# Mutating a minibinder against an E. coli adhesin regulator

The target is an Escherichia coli protein of the adhesin biosynthesis transcription regulatory family, and the sequence used may be a single domain of it. The binder is a 64-residue minibinder with two helices. All structures and binding effects described here are inferred by computation, not observed in experiments.

Target sequence: MRNFWKTNKKRYAYPGCMGAEQFDLLIDISAIHSEKVISALKDYYVTGLEPKDACKKNKVSMSYFSVSRNKLMLLNSLVASVARYYSPASV

Starting binder: SNAKIAAYARLIAGTIAYVKSLIDELEEEGEEGELSKEEREILKLLKDVHKSAKKALKRTIAQL

The site spans three mostly helical stretches of the target: the N-terminal region around Phe4 and Trp5, the segment from Asp24 to Ala31, and the helix from Lys71 to Tyr86. A script chooses the mutations. Each mutant is built on, and compared with, the best design so far, called the incumbent.

## 1. Tyrosine 8 to glutamine, glutamate 38 to lysine

Binder Tyr8, in helix 1, has no lasting contact with the target, and Glu38, in helix 2, grazes target Lys9. With both mutations, predicted binding comes out about equal to the incumbent's, so the starting design stays.

Gln8 also finds no partner, while Lys38 puts a positive charge near target Lys9. Binder Leu46 gains contact with target Leu74. Any repulsion between the lysines seems small or offset.

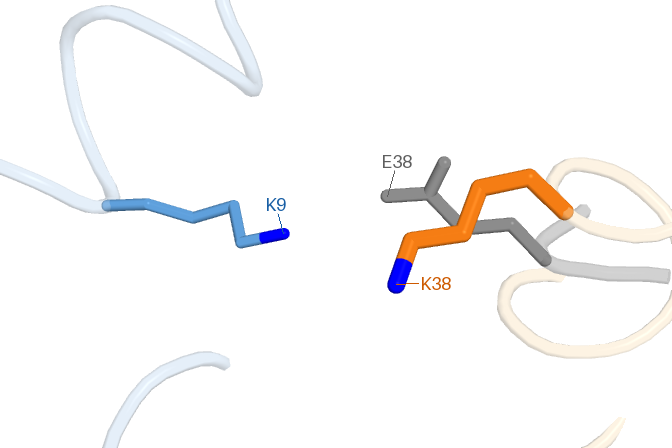
Glutamate 38 to lysine near target Lys9, with the old side chain gray, the new one orange and target residues blue. These views use one predicted model apiece and draw its polar contacts as dashes; the text goes by what most predictions agree on, which may be fewer bonds.

## 2. Tyrosine 18 to phenylalanine, arginine 59 to tryptophan

Binder Tyr18, in helix 1, lies against target Phe4, Leu78, Ser81 and Val82. Arg59, in helix 2, forms a salt bridge with target Asp28 and hydrogen-bonds to its backbone. Predicted affinity for the target worsens sharply, and the pair is dropped.

The mutant cannot be placed reliably, so there are no new contacts to read. Tryptophan cannot make the salt bridge and phenylalanine lacks the hydroxyl; either loss could matter.

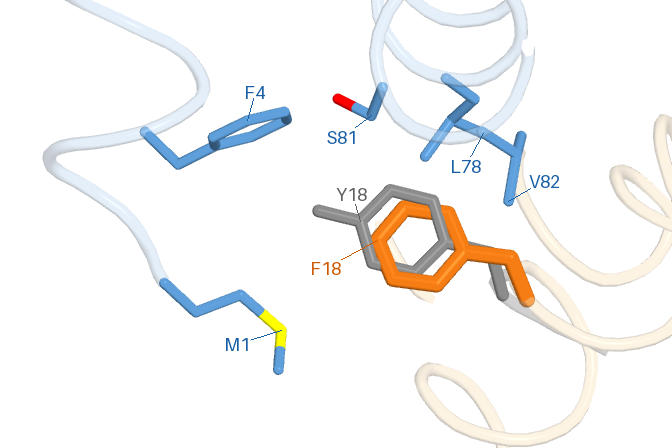
Tyrosine 18 to phenylalanine, with target Phe4, Leu78, Ser81 and Val82.

## 3. Leucine 22 to glutamate

Binder Leu22, in helix 1, rests against target Phe4. The computed call on glutamate here is worse, and leucine stays.

Glu22 hydrogen-bonds to target Trp5 but gives up Phe4. The new bond probably does not repay the lost nonpolar contact and the cost of drawing a carboxylate away from water.

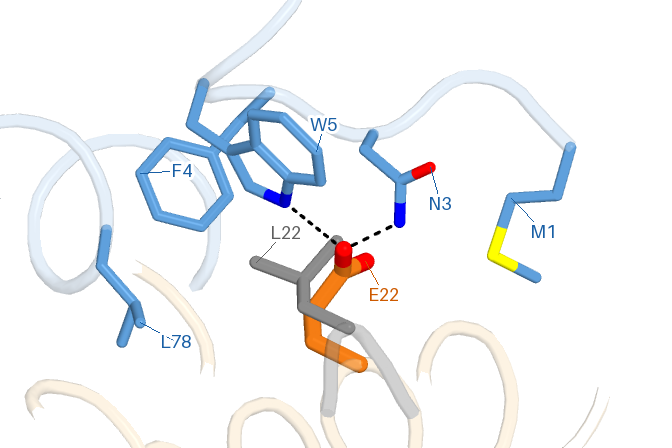
Leucine 22 to glutamate, with target Phe4, Trp5 and Leu78.

## 4. Tyrosine 18 to phenylalanine, alanine 56 to isoleucine

Binder Tyr18 sits among target Phe4, Leu78, Ser81 and Val82, while Ala56, in helix 2, meets target Asp28 and Ile29. In modelled binding, this pair is a large step backward from the incumbent and is set aside.

Again no trustworthy pose emerges. Phe18 is shared with mutant 2, which casts suspicion on it, but it is never tested alone, and isoleucine may simply be too bulky for the space at 56.

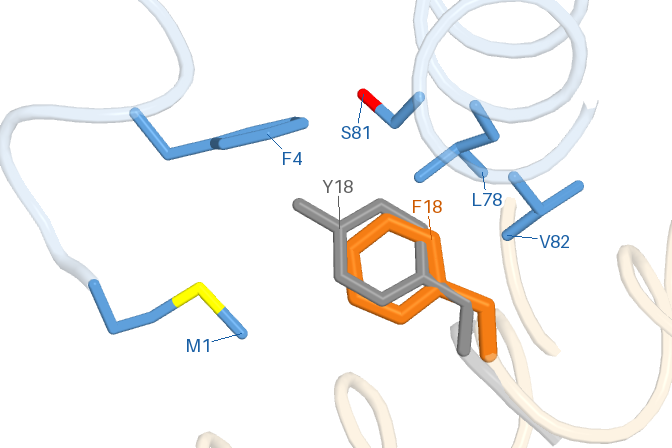
Tyrosine 18 to phenylalanine, with target Met1, Phe4, Leu78, Ser81 and Val82.

## 5. Leucine 26 to methionine

Binder Leu26, in helix 1, touches target Trp5. With methionine, expected binding is about the same, and the incumbent stands.

Met26 keeps no regular contact, while binder Asp48 reaches target Ala31 and binder Ala53 reaches target Ile29. Either this Trp5 contact is worth little or the gains elsewhere balance it.

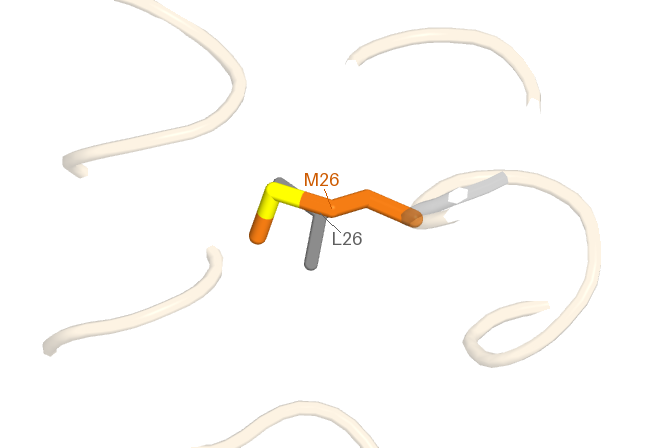
Leucine 26 to methionine, with the old binder laid onto the new pose and no target residue near enough to draw.

## 6. Threonine 15 to tryptophan, alanine 53 to valine

Binder Thr15, in helix 1, brushes target Val79 and Val82; Ala53, in helix 2, brushes target Ile29. Predicted affinity falls steeply, and neither mutation is kept.

The complex has no dependable model. Both side chains grow where the target is already close, so crowding is plausible, though the blame cannot be divided.

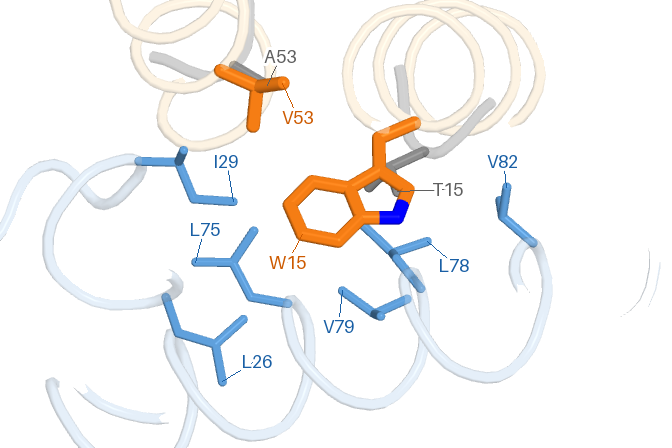
Threonine 15 to tryptophan and alanine 53 to valine, with target Ile29, Leu75, Val79 and Val82.

## 7. Tyrosine 8 to arginine, isoleucine 42 to valine

Binder Tyr8 has no consistent partner, and Ile42, in helix 2, leans on target Trp5. The computed call is better, and this mutant becomes the incumbent.

Arg8 lies along target Leu25 and forms a salt bridge with target Asp28. Val42 still meets Trp5, while binder Ala56 loses target Ile29. Arginine suits this spot, offering a nonpolar stem to the leucine and a charged tip to the aspartate. It is the likelier source of the gain, but the mutations are not separated.

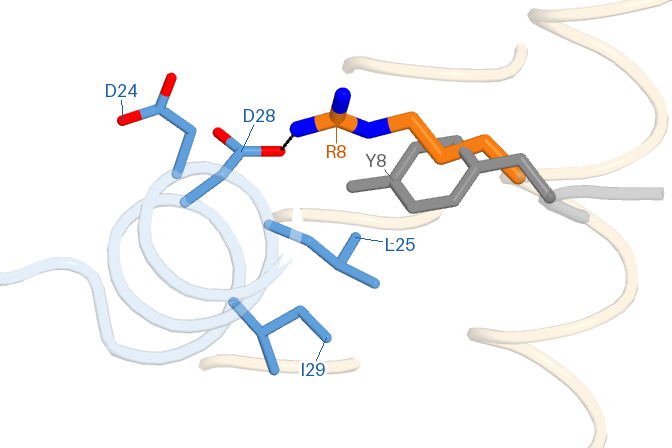
Tyrosine 8 to arginine, with target Asp24, Leu25, Asp28 and Ile29.

## 8. Glutamate 41 to aspartate

Binder Glu41, in helix 2, makes no sustained contact with the target. In predicted binding, aspartate is an improvement over the incumbent and is carried forward.

Asp41 has no partner either. Elsewhere, binder Val42 gains target Leu74, binder Asp48 gains target Ala31, and binder Ser52 hydrogen-bonds to the backbone of target Ser30, while binder Tyr18 loses target Ser81. The effect may be indirect; contacts at 41 do not explain it.

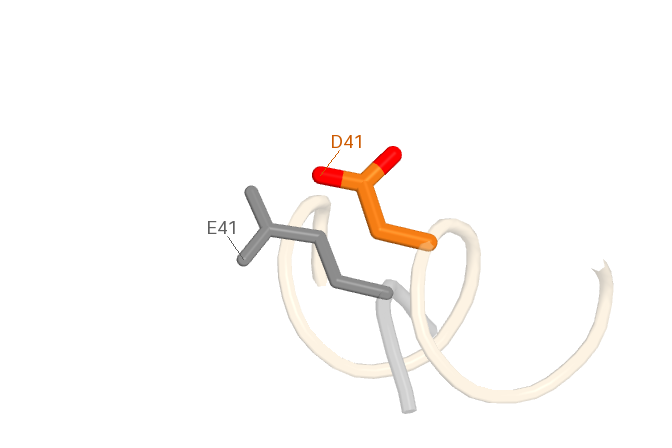
Glutamate 41 to aspartate, with no target residue close enough to show.

## 9. Arginine 8 to glycine, leucine 45 to aspartate

Binder Arg8 engages target Leu25 and Asp28, and Leu45, in helix 2, sits against target Lys71 and Leu74. With these mutations, modelled binding comes out far weaker, and the incumbent remains.

Gly8 loses both partners, and Asp45 keeps only Leu74. Other contacts rearrange, including the loss of binder Leu11 from target Val82. Removing a salt bridge and putting charge beside a leucine could each be costly, and glycine may also loosen the helix.

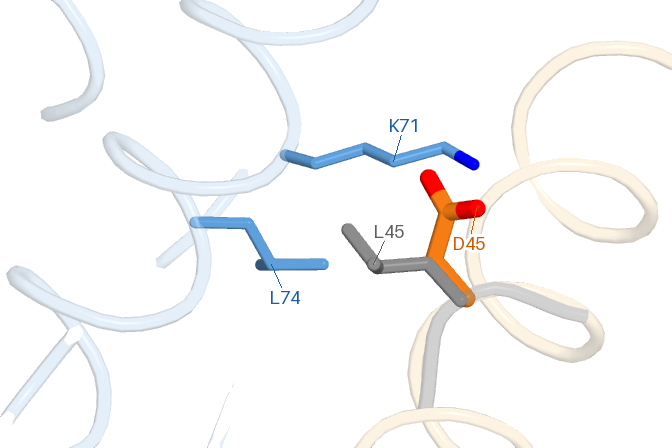
Leucine 45 to aspartate, with target Lys71 and Leu74.

## 10. Leucine 45 to alanine

Binder Leu45 covers target Lys71 and Leu74. Predicted affinity worsens greatly with alanine, which is discarded.

Ala45 hardly reaches Leu74, and the pose shifts. Helix 1 picks up contacts with target Met1, Leu78 and Ser81, but binder Leu26, Val42 and Asp48 lose target Trp5, Leu74 and Ala31, respectively. This single mutation suggests that nonpolar bulk at 45 helps seat the binder.

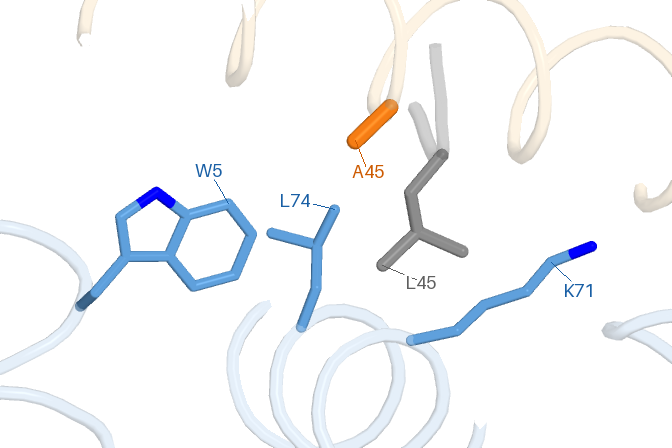
Leucine 45 to alanine, with target Trp5, Lys71 and Leu74.

## 11. Lysine 4 to arginine, leucine 45 to phenylalanine

Binder Lys4, in helix 1, skims target Glu21, while Leu45 contacts target Lys71 and Leu74. The computed call is better, and both mutations enter the incumbent.

Arg4 has no stable partner. Phe45 keeps Lys71 and Leu74 and adds target Leu75, and binder Leu22 gains target Leu78. The ring probably fills this largely nonpolar patch more fully, consistent with the alanine and aspartate results, though a contribution from Arg4 is not excluded.

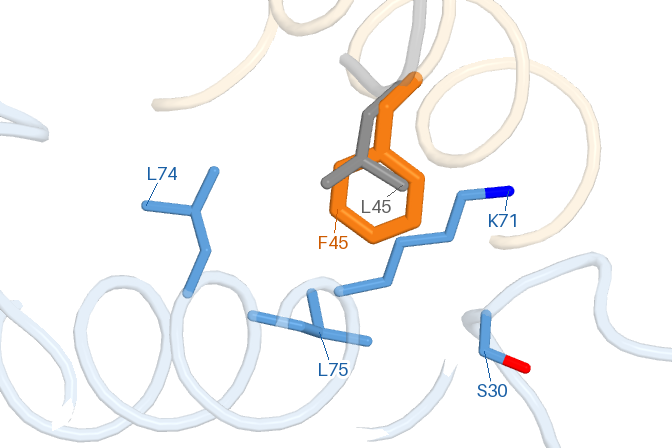
Leucine 45 to phenylalanine, with target Ser30, Lys71, Leu74 and Leu75.

## 12. Leucine 11 to lysine, glutamate 29 to aspartate

Both positions lie in helix 1. Binder Leu11 nestles against target Val79, Val82 and Ala83, and Glu29 lightly touches target Asn3. In expected binding, the pair is a step backward and is not retained.

Lys11 leaves that nonpolar cluster for target Leu25. Binder Asp29 and Glu39 both form salt bridges with target Arg2, which apparently cannot make up for the lost packing.

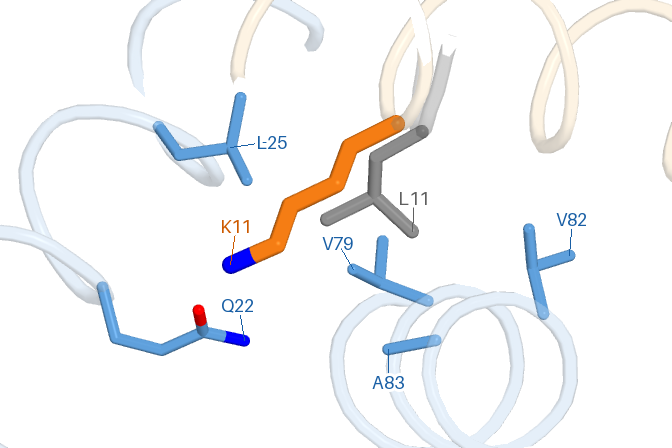
Leucine 11 to lysine, with target Leu25, Val79, Val82 and Ala83.

## 13. Glutamate 29 to aspartate, serine 52 to glycine

Binder Glu29 grazes target Asn3. Ser52, in helix 2, hydrogen-bonds to the backbone of target Asp28 and Ile29 and touches target Ala31. With both mutations, predicted binding comes out weaker, so the incumbent holds.

Gly52 lacks the hydroxyl and only skims Asp28 and Ile29. The salt bridges to target Arg2 return, joined by one between binder Glu38 and target Lys9. Serine's hydrogen bonds may be worth more than these pairs, although Asp29, common to this mutant and the previous one, could itself be a liability.

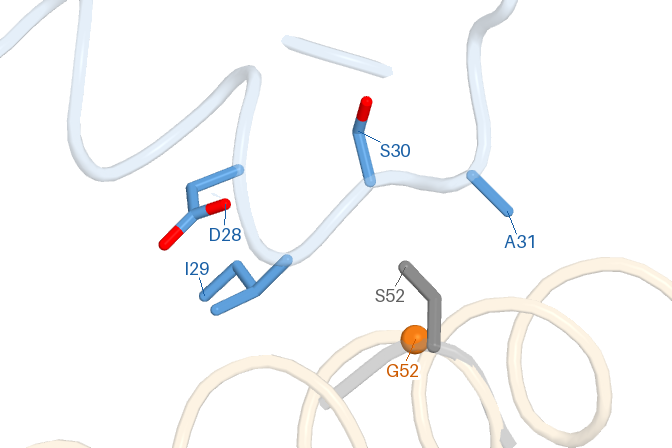
Serine 52 to glycine, with target Asp28, Ile29, Ser30 and Ala31.

## 14. Arginine 8 to tyrosine, threonine 15 to isoleucine

Binder Arg8 meets target Leu25 and Asp28; Thr15 is just within reach of target Ile29, Val79 and Val82. Modelled affinity drops sharply, and the mutant is set aside.

Tyr8 keeps Leu25 but trades the salt bridge for a hydrogen bond to Asp28. Ile15 presses more firmly on the threonine's neighbors, yet binder Leu11 loses target Val79 and Val82, and binder Ile12 loses target Leu25. Extra bulk at 15 may displace useful packing, on top of the lost charge pair.

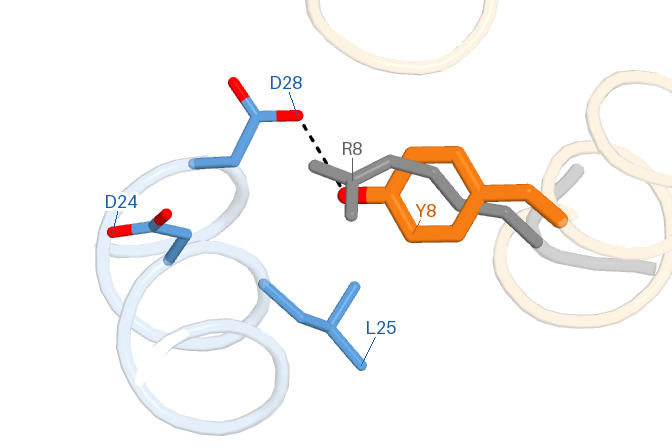
Arginine 8 to tyrosine, with target Asp24, Leu25 and Asp28.

## 15. Leucine 22 to glutamine, alanine 53 to proline

Binder Leu22 contacts target Phe4 and Leu78, and Ala53 rests on target Ile29. The computed call is much worse, and both original residues stay.

Gln22 keeps only Phe4, while Pro53 still meets Ile29. Binder Tyr18 and Val19 gain contacts, but binder Glu39 loses target Trp5 and binder Val49 loses target Leu75. Proline probably distorts helix 2, and a polar residue at 22 may hurt, as glutamate did.

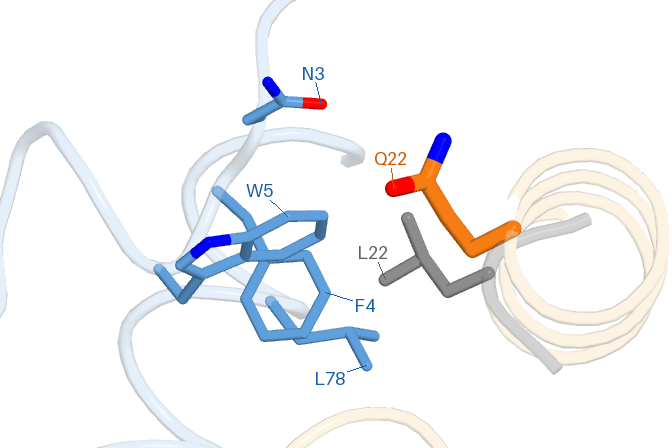
Leucine 22 to glutamine, with target Phe4, Trp5 and Leu78.

## 16. Leucine 46 to isoleucine

Binder Leu46, in helix 2, now makes only glancing contact with target Phe4 and Leu78. In predicted binding, isoleucine is neither a gain nor a loss, and leucine stays.

Ile46 touches the same residues just as lightly. This position appears to tolerate a change of shape when size and nonpolar character are preserved.

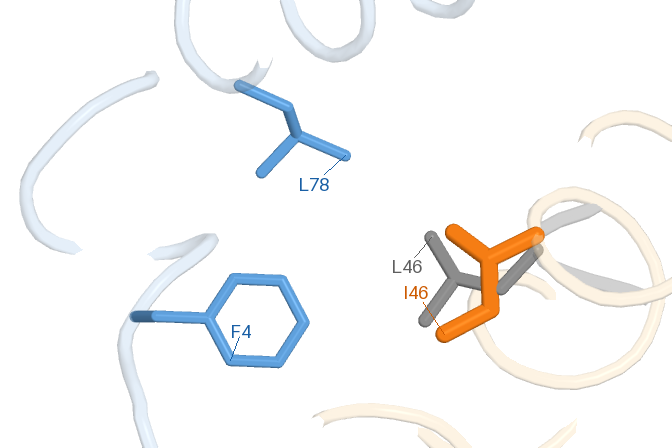
Leucine 46 to isoleucine, with target Phe4 and Leu78.

## 17. Arginine 8 to phenylalanine, serine 52 to tyrosine

Binder Arg8 pairs with target Asp28 and lies along Leu25. Ser52 bonds to the backbone of target Asp28 and Ile29, beside Ala31. With two aromatic replacements, expected binding comes out far weaker, and neither is kept.

Phe8 contacts target Glu21 instead. Tyr52 reaches target Ser30, Ala31 and His33, hydrogen-bonding to the histidine. Both abandon polar interactions around Asp28, which the new contacts seem unable to replace.

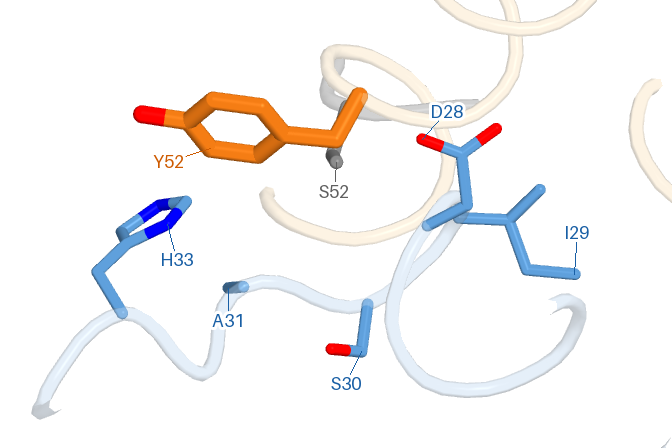
Serine 52 to tyrosine, with target Asp28, Ile29, Ser30, Ala31 and His33.

## 18. Arginine 8 to leucine, glycine 14 to valine

Binder Arg8 contacts target Leu25 and Asp28, and Gly14, in helix 1, sits at the fringe of target Val82 and Tyr86. Predicted affinity worsens, leaving the incumbent unchanged.

Leu8 preserves the Leu25 contact but not the salt bridge. Val14 settles against Val82 and Tyr86, while binder Leu11 loses Val82 and binder Glu38 pairs with target Lys9. The missing charge at 8 is a likely cost, though Val14 may also crowd Leu11.

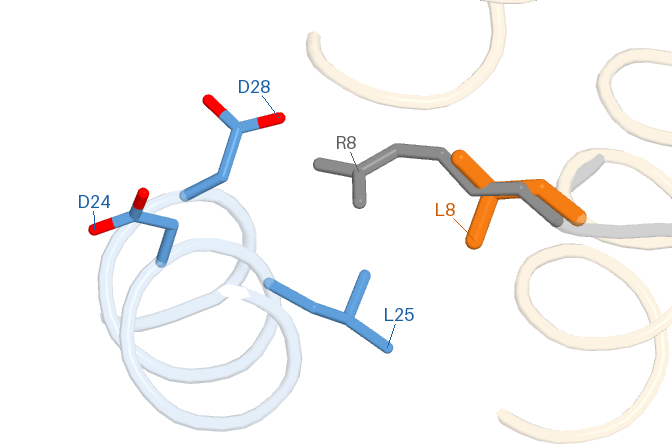
Arginine 8 to leucine, with target Asp24, Leu25 and Asp28.

## The resulting design

The best design is mutant 11, which carries Arg4, Arg8, Asp41, Val42 and Phe45. It is predicted to bind far better than the starting design, and its interface is modelled with confidence.

Final binder: SNARIAARARLIAGTIAYVKSLIDELEEEGEEGELSKEERDVLKFLKDVHKSAKKALKRTIAQL

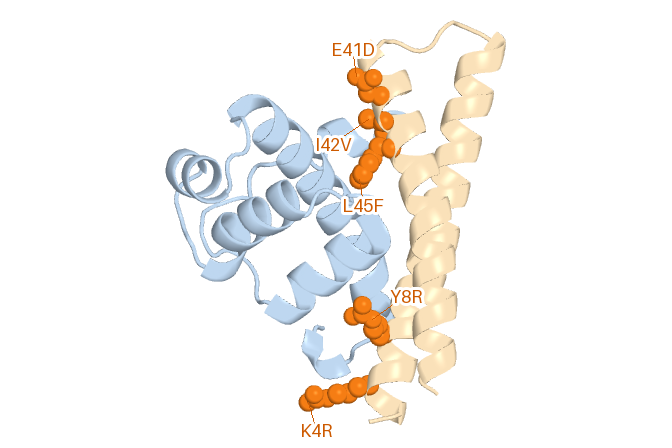
The final complex, with the target pale blue, the binder pale orange and side chains that differ from the start as orange spheres.

## What the predictions favor

The predictions favor nonpolar coverage of the target's Lys71 to Ala83 stretch. Binder position 45 needs a large hydrophobic side chain, with phenylalanine in the best design. Binder Leu11 covers target Val79, Val82 and Ala83, Tyr18 covers Leu78 and Val82, and Leu22 covers Phe4 and Leu78. Binder Ile12 and Val49 extend the packing to target Ile29 and Leu75, while Leu26, Glu38, Glu39 and Val42 surround target Trp5.

Around target Asp28, the models favor polar partners: binder Arg8 and Arg59 for salt bridges, and a small Ser52 for backbone hydrogen bonds. Every mutant that removes one of these fares worse, although each also carries a second mutation.

The clearest things to avoid are a small side chain at binder position 45 and a negative charge at 22. Paired mutations also argue, less firmly, against charge at 11 or 45, added bulk at 14, 15, 53 or 56, proline in helix 2, and removing the Tyr18 hydroxyl. Extra salt bridges to target Arg2 or Lys9 do not rescue predicted binding when central contacts are given up.